Q: A proline sits on a strand of the target, among leucines, isoleucines and valines. The protein is 7-alpha-hydroxysteroid dehydrogenase from Klebsiella pneumoniae, possibly just one domain, and the binder is a nanobody, numbered sequentially along its chain.

Target sequence: MNNSAKIALVTGGSRGLGRATVEALAQRGVNVVLTYKTCLAEANEVVTRVEALGARAIALPFSAGRNRHL

Starting nanobody: QVQLQESGGGLVQAGGSLRLSCAASGGTSSIIVMGWFRQAPGKEREFVAASVSIIGFTYYADSVRGRFTISRDNAKNTVYLEMNSLKPEDTAVYYCAAARWSPTSITSADSYAFWGQGTQVTVSS

The two are predicted to dock like this:
Amino acid sequence: MNNSAKIALVTGGSRGLGRATVEALAQRGVNVVLTYKTCLAEANEVVTRVEALGARAIALPFSAGRNRHL
Amino acid sequence: QVQLQESGGGLVQAGGSLRLSCAASGGTSSIIVMGWFRQAPGKEREFVAASVSIIGFTYYADSVRGRFTISRDNAKNTVYLEMNSLKPEDTAVYYCAAARWSPTSITSADSYAFWGQGTQVTVSS
């Protein structure tokens, strides 16, 4: 795959400092994996914003003990 | 066009184990999530497990956590579901599914664009 786009993981990326980080990365063309704890709708708003900025995103649910890589 | 083919289903006693496989072919480089859903007779299709390949993330439905393990062999473009401690209520047709970037939710069937034909798992008591 000839894909030069970078991918960043931002825990808690649906609000606050995490969201600001996601948006800054998206403006630089970085694709983002973000996590949310309770509010999928907030996370989806951020995904929509990332795509409006020309990058790609996926929002993943976070739960203690369920995800060994986050 | 991405195509998914499940295998490994069958009949097993309660307490037993099975390993399902799902081989992906076609334009697979665009896929970032692969997962498993199941549908029991008279019920709606329900989420079982998902693997997000780009970061090694796995996620499980509460009913299977601790008993089922999803894994991936990138060389074969194949995802596996190891099912242990099987119960009669696990009886269902199991479907492999795949999605590109920006799924609305990895636990929602509506987020997955590609589906296999299904493989039957029957757990006898």

How do the two meet?

A: All structures and outcomes here are computed predictions, with no binding measured in an assay. The binder's CDR2 loop lies against target Ile7, Val33, Leu60 and that proline, Pro61. In CDR3, binder Trp101 rests on target Ile7, Asn31, Val33 and Arg56 through Ile58.

Q: Is the candidate with binder Val52 to Ala and Tyr59 to Phe predicted to improve on the start?

A: No, it is a step backward, with no reliable pose. In CDR2, Val52 packs against target Leu60 and Tyr59 against target Pro61. Shortening one side chain or removing the other's hydroxyl may weaken that fit.

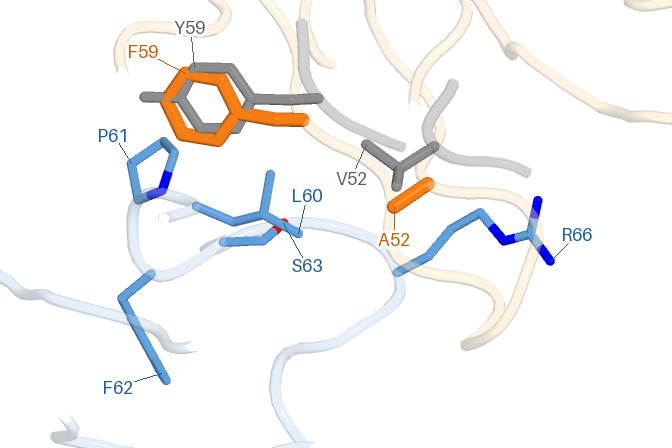
Val52 to Ala and Tyr59 to Phe near target Leu60 and Pro61, with old side chains gray, new ones orange and target residues blue. Each close-up shows one of several predicted models, with close polar atoms joined by dashes; some don't hold up in repeat predictions, and the text doesn't count them.

Q: Evaluate Val52 to Leu with Ile54 to Pro.

A: It probably underperforms the start, and its placement is uncertain. Ile54, also in CDR2, covers target Ile7 and Val33. Proline has less reach and restricts the backbone, while leucine may fit differently against target Leu60.

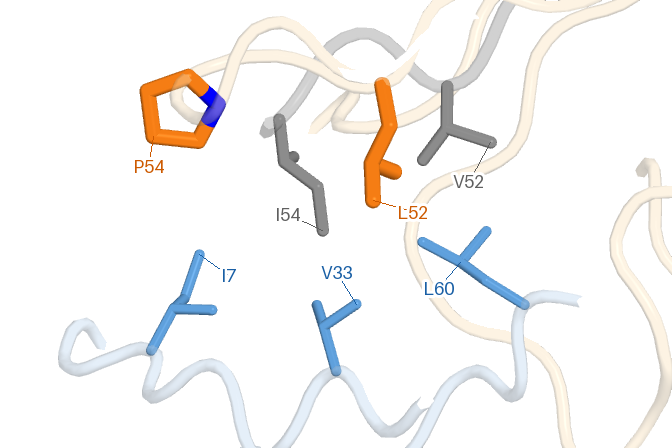
Ile54 to Pro and Val52 to Leu near target Ile7, Val33 and Leu60.

Q: Do Ser105 to Asp and Ile106 to Tyr reduce binding?

A: Yes, predicted binding falls, and no dependable pose emerges. In CDR3, Ser105 meets target Leu40, and Ile106 meets target Leu60 and Pro61. A charge and a bulky ring may suit these nonpolar neighbors poorly.

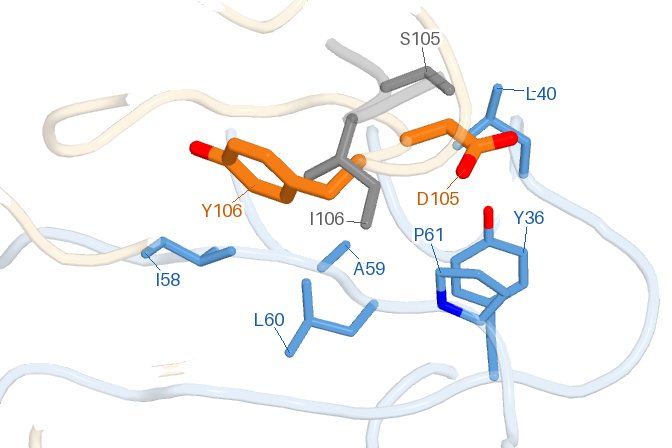
Ser105 to Asp and Ile106 to Tyr near target Leu40, Leu60 and Pro61.

Q: Are Ser102 to Gly and Asp110 to Ser predicted to help?

A: Yes, greatly, and this becomes the best design so far. Both are in CDR3. Gly102 keeps serine's backbone hydrogen bond to the backbone of target Ala57, while position 110 has no stable contact either way. Binder Pro103 now packs against target Asn44, and the Thr104 backbone hydrogen-bonds to it, though Ile54 loses target Val33 and Ile106 loses target Leu60. Glycine may let the loop settle against the Asn44 helix, but neither substitution is tested alone.

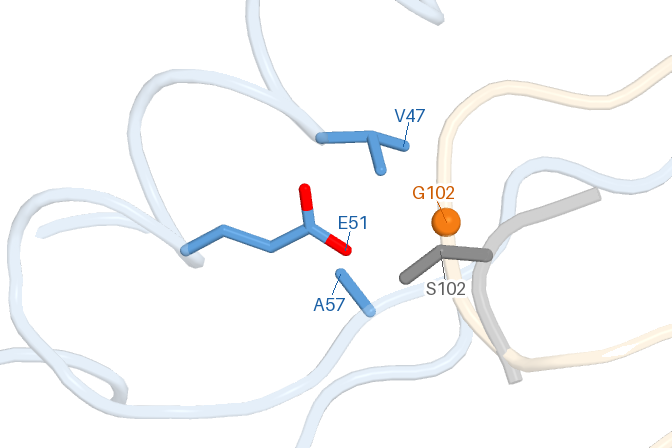
Ser102 to Gly near target Val47, Glu51 and Ala57.

Q: How do Val33 to Gly, Phe57 to Leu and Trp101 to Arg compare with that design?

A: They probably do far worse, leaving no credible pose. Binder Val33, in CDR1, only grazes target Ile58, but Phe57 in CDR2 covers target Leu60, Pro61 and Leu70, and Trp101 spans its broad patch. Losing both aromatic rings likely removes much of the packing.

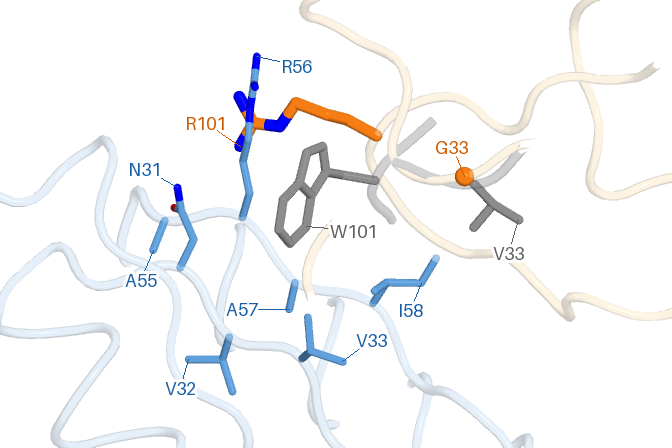
Trp101 to Arg and Val33 to Gly, laid onto the earlier pose, near target Val33, Arg56 and Ile58.

Q: Do Val33 to Ala and Ile106 to Leu weaken binding?

A: Yes, in the prediction. Ala33 loses the light touch on target Ile58, and position 106 trades target Pro61 for Leu60. Binder Tyr59 gains a hydrogen bond to the target Pro61 backbone, but Phe57 leaves target Pro61 and Leu70, and binder Asp62 loses a salt bridge with target Arg66. Even conservative substitutions appear to disturb other contacts.

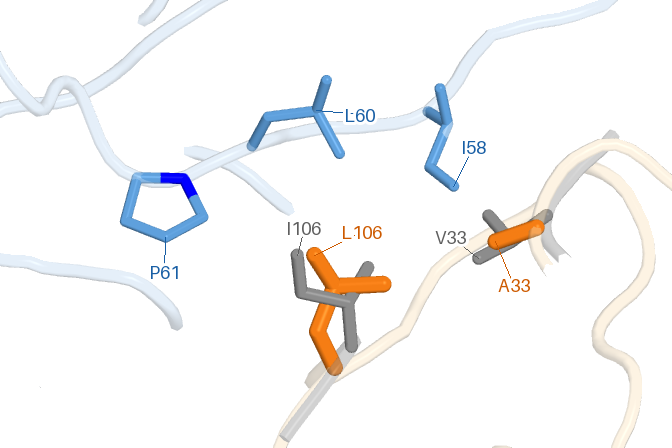
Ile106 to Leu and Val33 to Ala near target Ile58, Leu60 and Pro61.

Q: Are Ser29 to Asp, Gly56 to Pro and Tyr59 to Met a predicted improvement?

A: Yes, and all three carry forward. Met59 keeps target Pro61 and exchanges target Ser63 for Leu70, plausibly a good match for a flexible nonpolar chain. In CDR1, Asp29 merely brushes target Arg56, where serine had a backbone hydrogen bond. Pro56 gives up a faint contact with target His69 but may stiffen CDR2. Binder Ile54 regains target Val33, Ile55 moves to target Leu60, and framework Arg65 meets target His69. The credit belongs to the group.

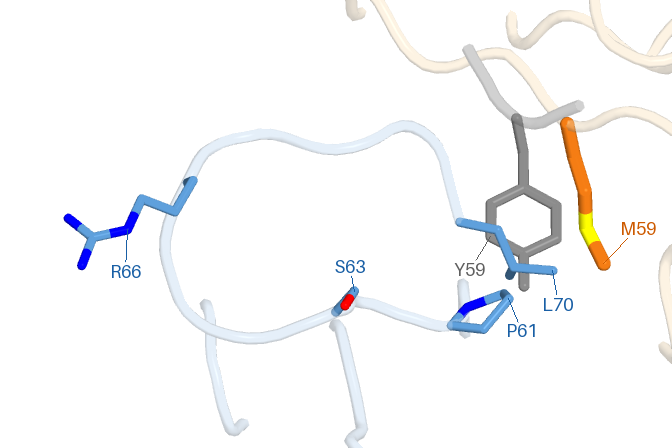
Tyr59 to Met near target Pro61, Ser63, Arg66 and Leu70.

Q: Assess Ser105 to Asp with Ile106 to Pro.

A: It probably falls far below the best design so far. Asp105 loses serine's slight contact with target Leu40, and position 106 moves from target Leu60 to Pro61. The pose shifts: binder Gly102 and Thr104 form backbone hydrogen bonds with target Ala59, while Trp101 loses target Val33 and Phe57 loses target Pro61. The new bonds apparently do not repay the lost packing.

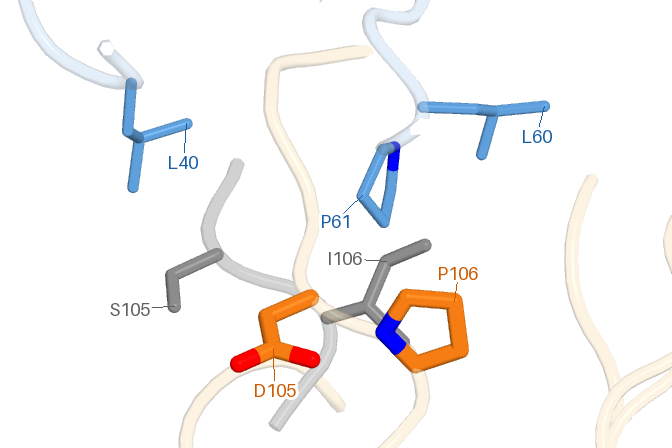
Ile106 to Pro and Ser105 to Asp near target Leu40, Leu60 and Pro61.

Q: Do Val33 to Ala and Met59 to Tyr lower affinity?

A: Yes, predicted affinity drops sharply. Ala33 again loses target Ile58, and the restored tyrosine keeps target Pro61 but misses Leu70, which binder Phe57 picks up. Binder Pro103 also comes off target Asn44. Methionine may fit better here, though the alanine could be responsible.

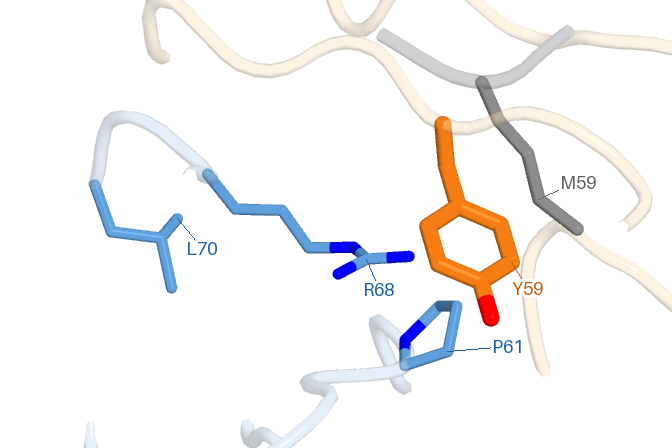
Met59 to Tyr near target Pro61, Arg68 and Leu70.

Q: Would Pro103 to Ala with Thr104 to Asp be an improvement?

A: No, a predicted step backward. Pro103 lies against target Asn44 and Val47, while Thr104 bonds to Asn44 through its backbone and packs on target Ile58. Alanine only skims target Asn44 and Ile58, and aspartate only skims target Leu40 and Asn44. CDR3 seems to lose its hold on the helix.

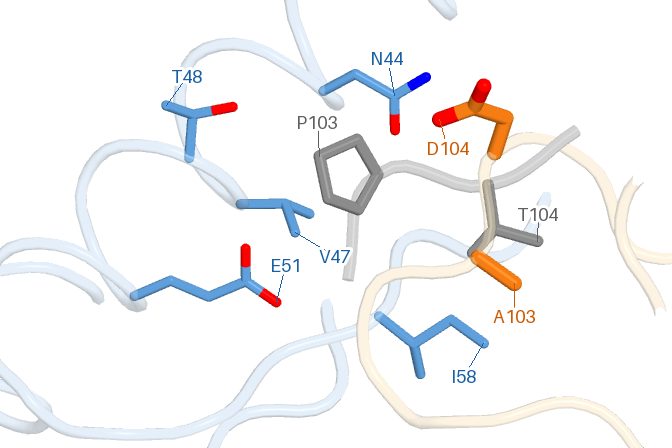
Pro103 to Ala and Thr104 to Asp near target Asn44, Val47 and Ile58.

Q: Evaluate Trp101 to Gln with Gly102 to Ile.

A: It probably underperforms by a wide margin, and no trustworthy pose remains. Glutamine cannot cover the surface that tryptophan does, and a branched side chain at 102 may crowd the backbone bond to target Ala57.

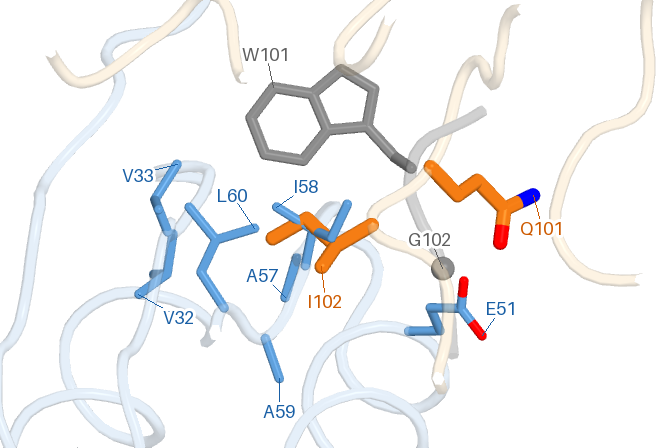
Trp101 to Gln and Gly102 to Ile, laid onto the earlier pose, near target Val33, Ala57 and Ile58.

Q: Do Ile32 to Phe and Arg100 to Gly reduce binding?

A: Yes, predicted binding falls steeply. In CDR1, Phe32 packs against target Ile58 as isoleucine does. In CDR3, Arg100 has no lasting target contact, and glycine only grazes target Ile58. These contacts do not explain the loss.

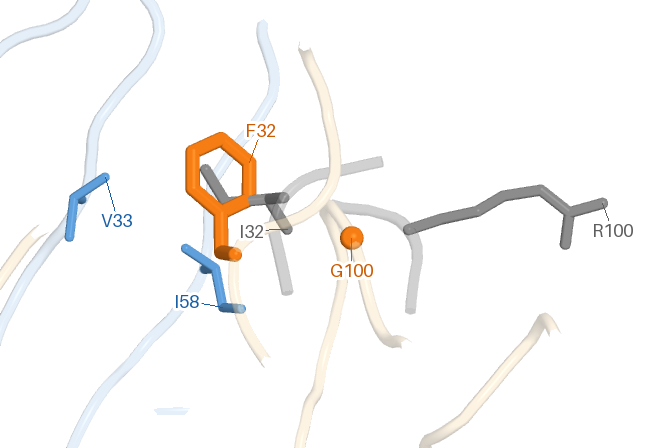
Ile32 to Phe and Arg100 to Gly near target Val33 and Ile58.

Q: Is Met59 to Tyr with Pro103 to Thr expected to do better?

A: No, far worse. Tyr59 keeps target Pro61 and trades Leu70 for packing and a hydrogen bond with target Arg66. The pose shifts, with Thr103 leaving target Asn44 and Val47 for a backbone bond to target Ala59, and Thr104 losing its bond to Asn44. Binder Asp62 regains its salt bridge, but binder Arg65 now sits near the like charge of target Arg66. The added polar contacts seem a poor exchange for the helix.

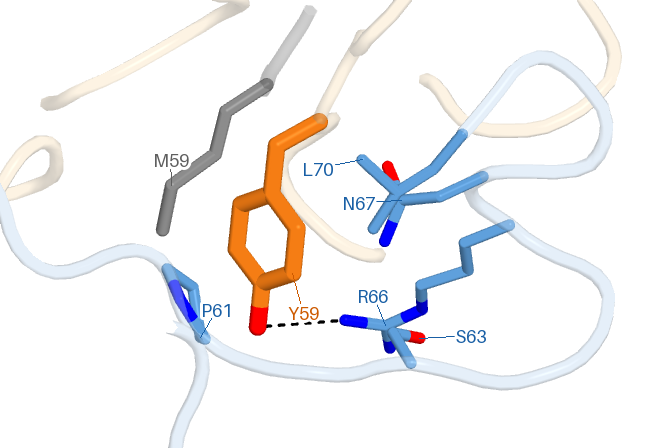
Met59 to Tyr near target Pro61, Arg66 and Leu70.

Q: How does Thr28 to Asn with Pro103 to Val fare?

A: It probably trails the best design so far badly. Position 28, in CDR1, makes no steady contact either way. Val103, like threonine, leaves the helix for the backbone of target Ala59 as the pose shifts. Binder Thr104 takes over packing on target Asn44 and Val47 but loses its hydrogen bond, and Trp101 loses target Val33. Valine is nonpolar too, which suggests proline matters for the loop's shape.

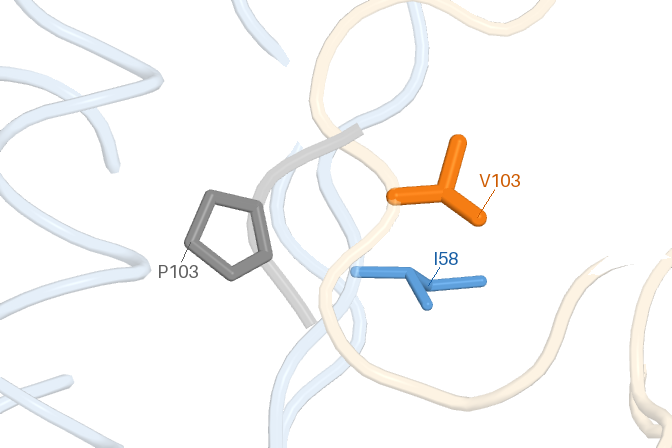
Pro103 to Val near target Ile58, with the old binder laid onto the new pose.

Q: Do Ile54 to Leu and Trp101 to Asn cost binding?

A: Yes, the predicted cost is large, and the pose is unresolved. Both original residues rest on target Ile7 and Val33. Leucine preserves nonpolar character, so the small, polar asparagine is the likelier cause.

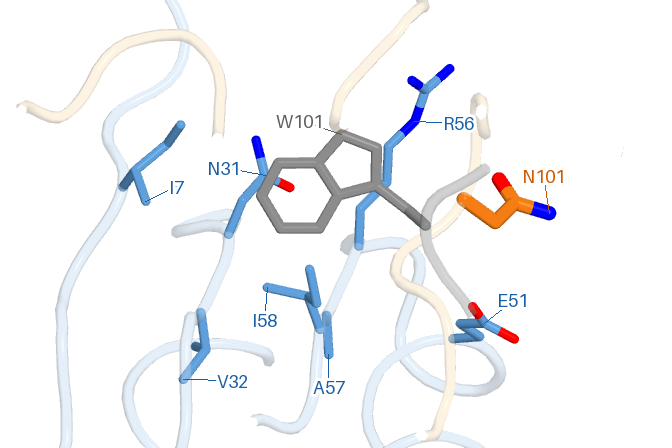
Trp101 to Asn near target Ile7, Asn31, Arg56 and Ile58.

Q: Are Ile54 to Tyr, Trp101 to Tyr and Gly102 to Thr a predicted gain?

A: No, a large step backward, without a convincing pose. Tyr101 is aromatic but smaller than tryptophan, Tyr54 adds bulk where isoleucine meets target Ile7 and Val33, and Thr102 adds a branch beside target Ala57. Any of these could spoil the fit.

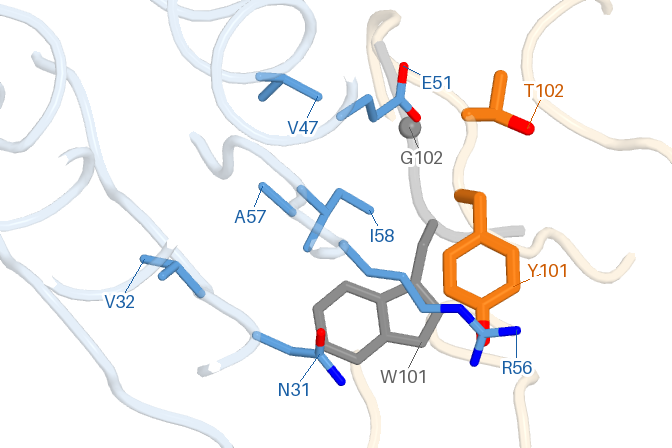
Trp101 to Tyr and Gly102 to Thr, laid onto the earlier pose, near target Asn31, Ala57 and Ile58.

Q: Evaluate Asp29 to Glu with Phe57 to Ile.

A: It probably does much worse, with no secure placement. Asp29 has only a marginal contact with target Arg56, and glutamate keeps its charge. Suspicion falls more on losing Phe57, whose flat ring lies over target Leu60 and Pro61.

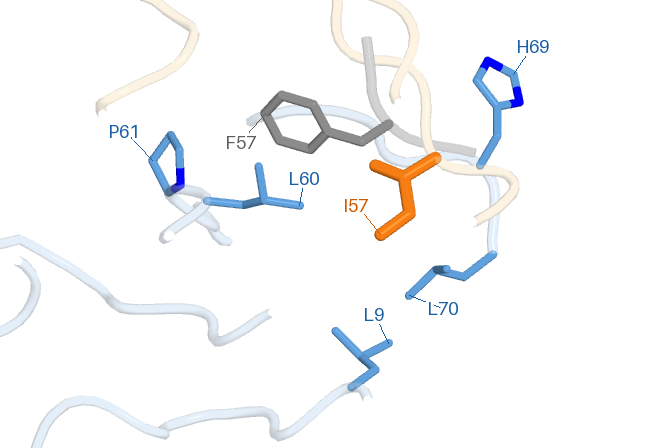
Phe57 to Ile near target Leu60, Pro61 and Leu70.

Q: Do Val33 to Leu and Thr107 to Pro reduce binding?

A: No, they increase predicted binding, giving a new best design so far. Leu33 loses valine's faint contact with target Ile58, position 107 in CDR3 has no stable contact before or after, and binder Ile106 leaves target Leu60. The contacts do not account for the gain, though firmer support for the loops within the binder might.

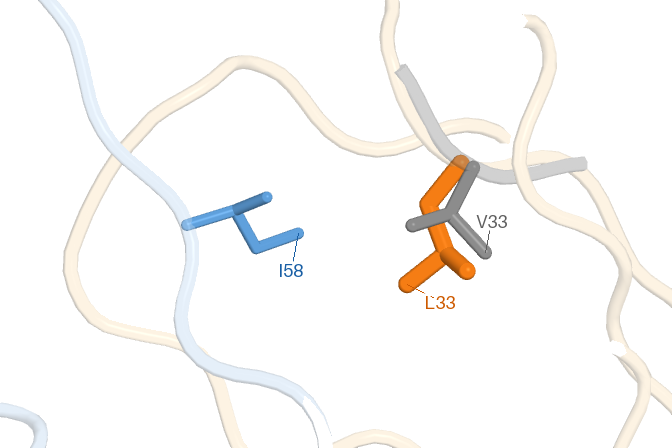
Val33 to Leu near target Ile58.

Q: Are Pro103 to Asp and Pro107 to Gln predicted to improve on that?

A: No, they are a major step backward, and the pose becomes uncertain. Aspartate puts a charge where proline packs against target Asn44 and Val47, near the acidic target Glu51. Removing both prolines may also loosen CDR3.

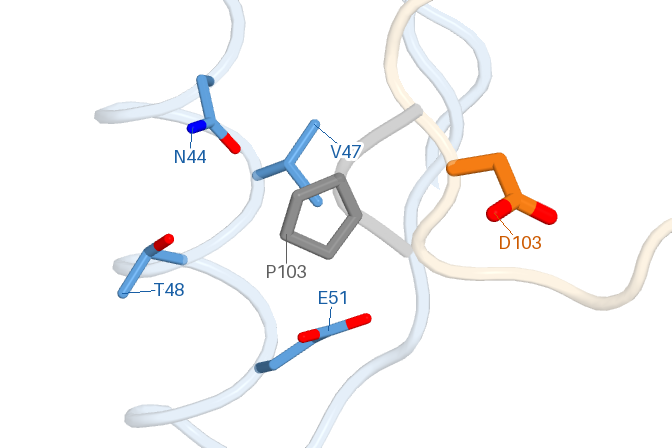
Pro103 to Asp near target Asn44, Val47, Thr48 and Glu51.

Q: Which design comes out best overall?

A: The one carrying Ser29 to Asp, Val33 to Leu, Gly56 to Pro, Tyr59 to Met, Ser102 to Gly, Thr107 to Pro and Asp110 to Ser. It is predicted to bind far better than the start, with a confidently modelled interface.

Final sequence: QVQLQESGGGLVQAGGSLRLSCAASGGTDSIILMGWFRQAPGKEREFVAASVSIIPFTMYADSVRGRFTISRDNAKNTVYLEMNSLKPEDTAVYYCAAARWGPTSIPSASSYAFWGQGTQVTVSS

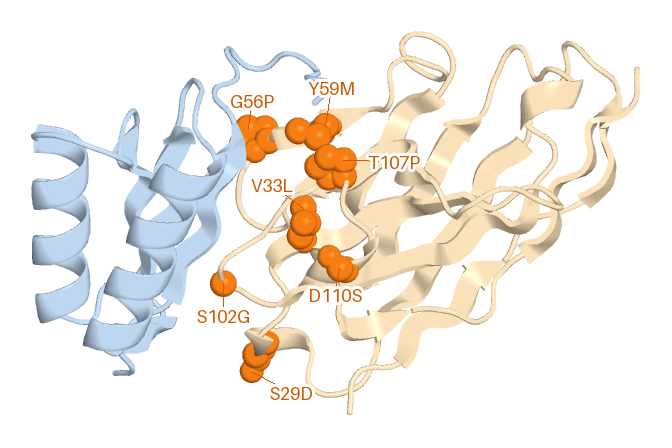
The whole final complex, with the target pale blue, the binder pale orange and side chains that differ from the start as orange spheres.

Q: What does this target want from a binder?

A: The predictions favor nonpolar cover for its strands and a precisely shaped CDR3. Binder Trp101 supplies a broad ring across target Ile7, Asn31, Val33 and Arg56 through Ile58. Gly102 bonds to the target Ala57 backbone, Pro103 fits against target Asn44 and Val47, and Thr104 bonds to Asn44 while joining binder Ile32 on target Ile58.

In CDR2, they favor branched nonpolar side chains, with Ile54 on target Ile7 and Val33, and Val52 and Ile55 on target Leu60. The aromatic Phe57 covers target Leu60 and Pro61, and binder Thr58 hydrogen-bonds to target Asn67. Met59 appears preferable to tyrosine, although it is not among the final design's main contacts.

Because the substitutions come in groups, individual effects remain inferences. Still, the predictions argue against replacing binder Trp101, Pro103 or Phe57, shrinking position 33, branching position 102, placing aspartate at 103 through 105, or trading nonpolar packing for extra hydrogen bonds.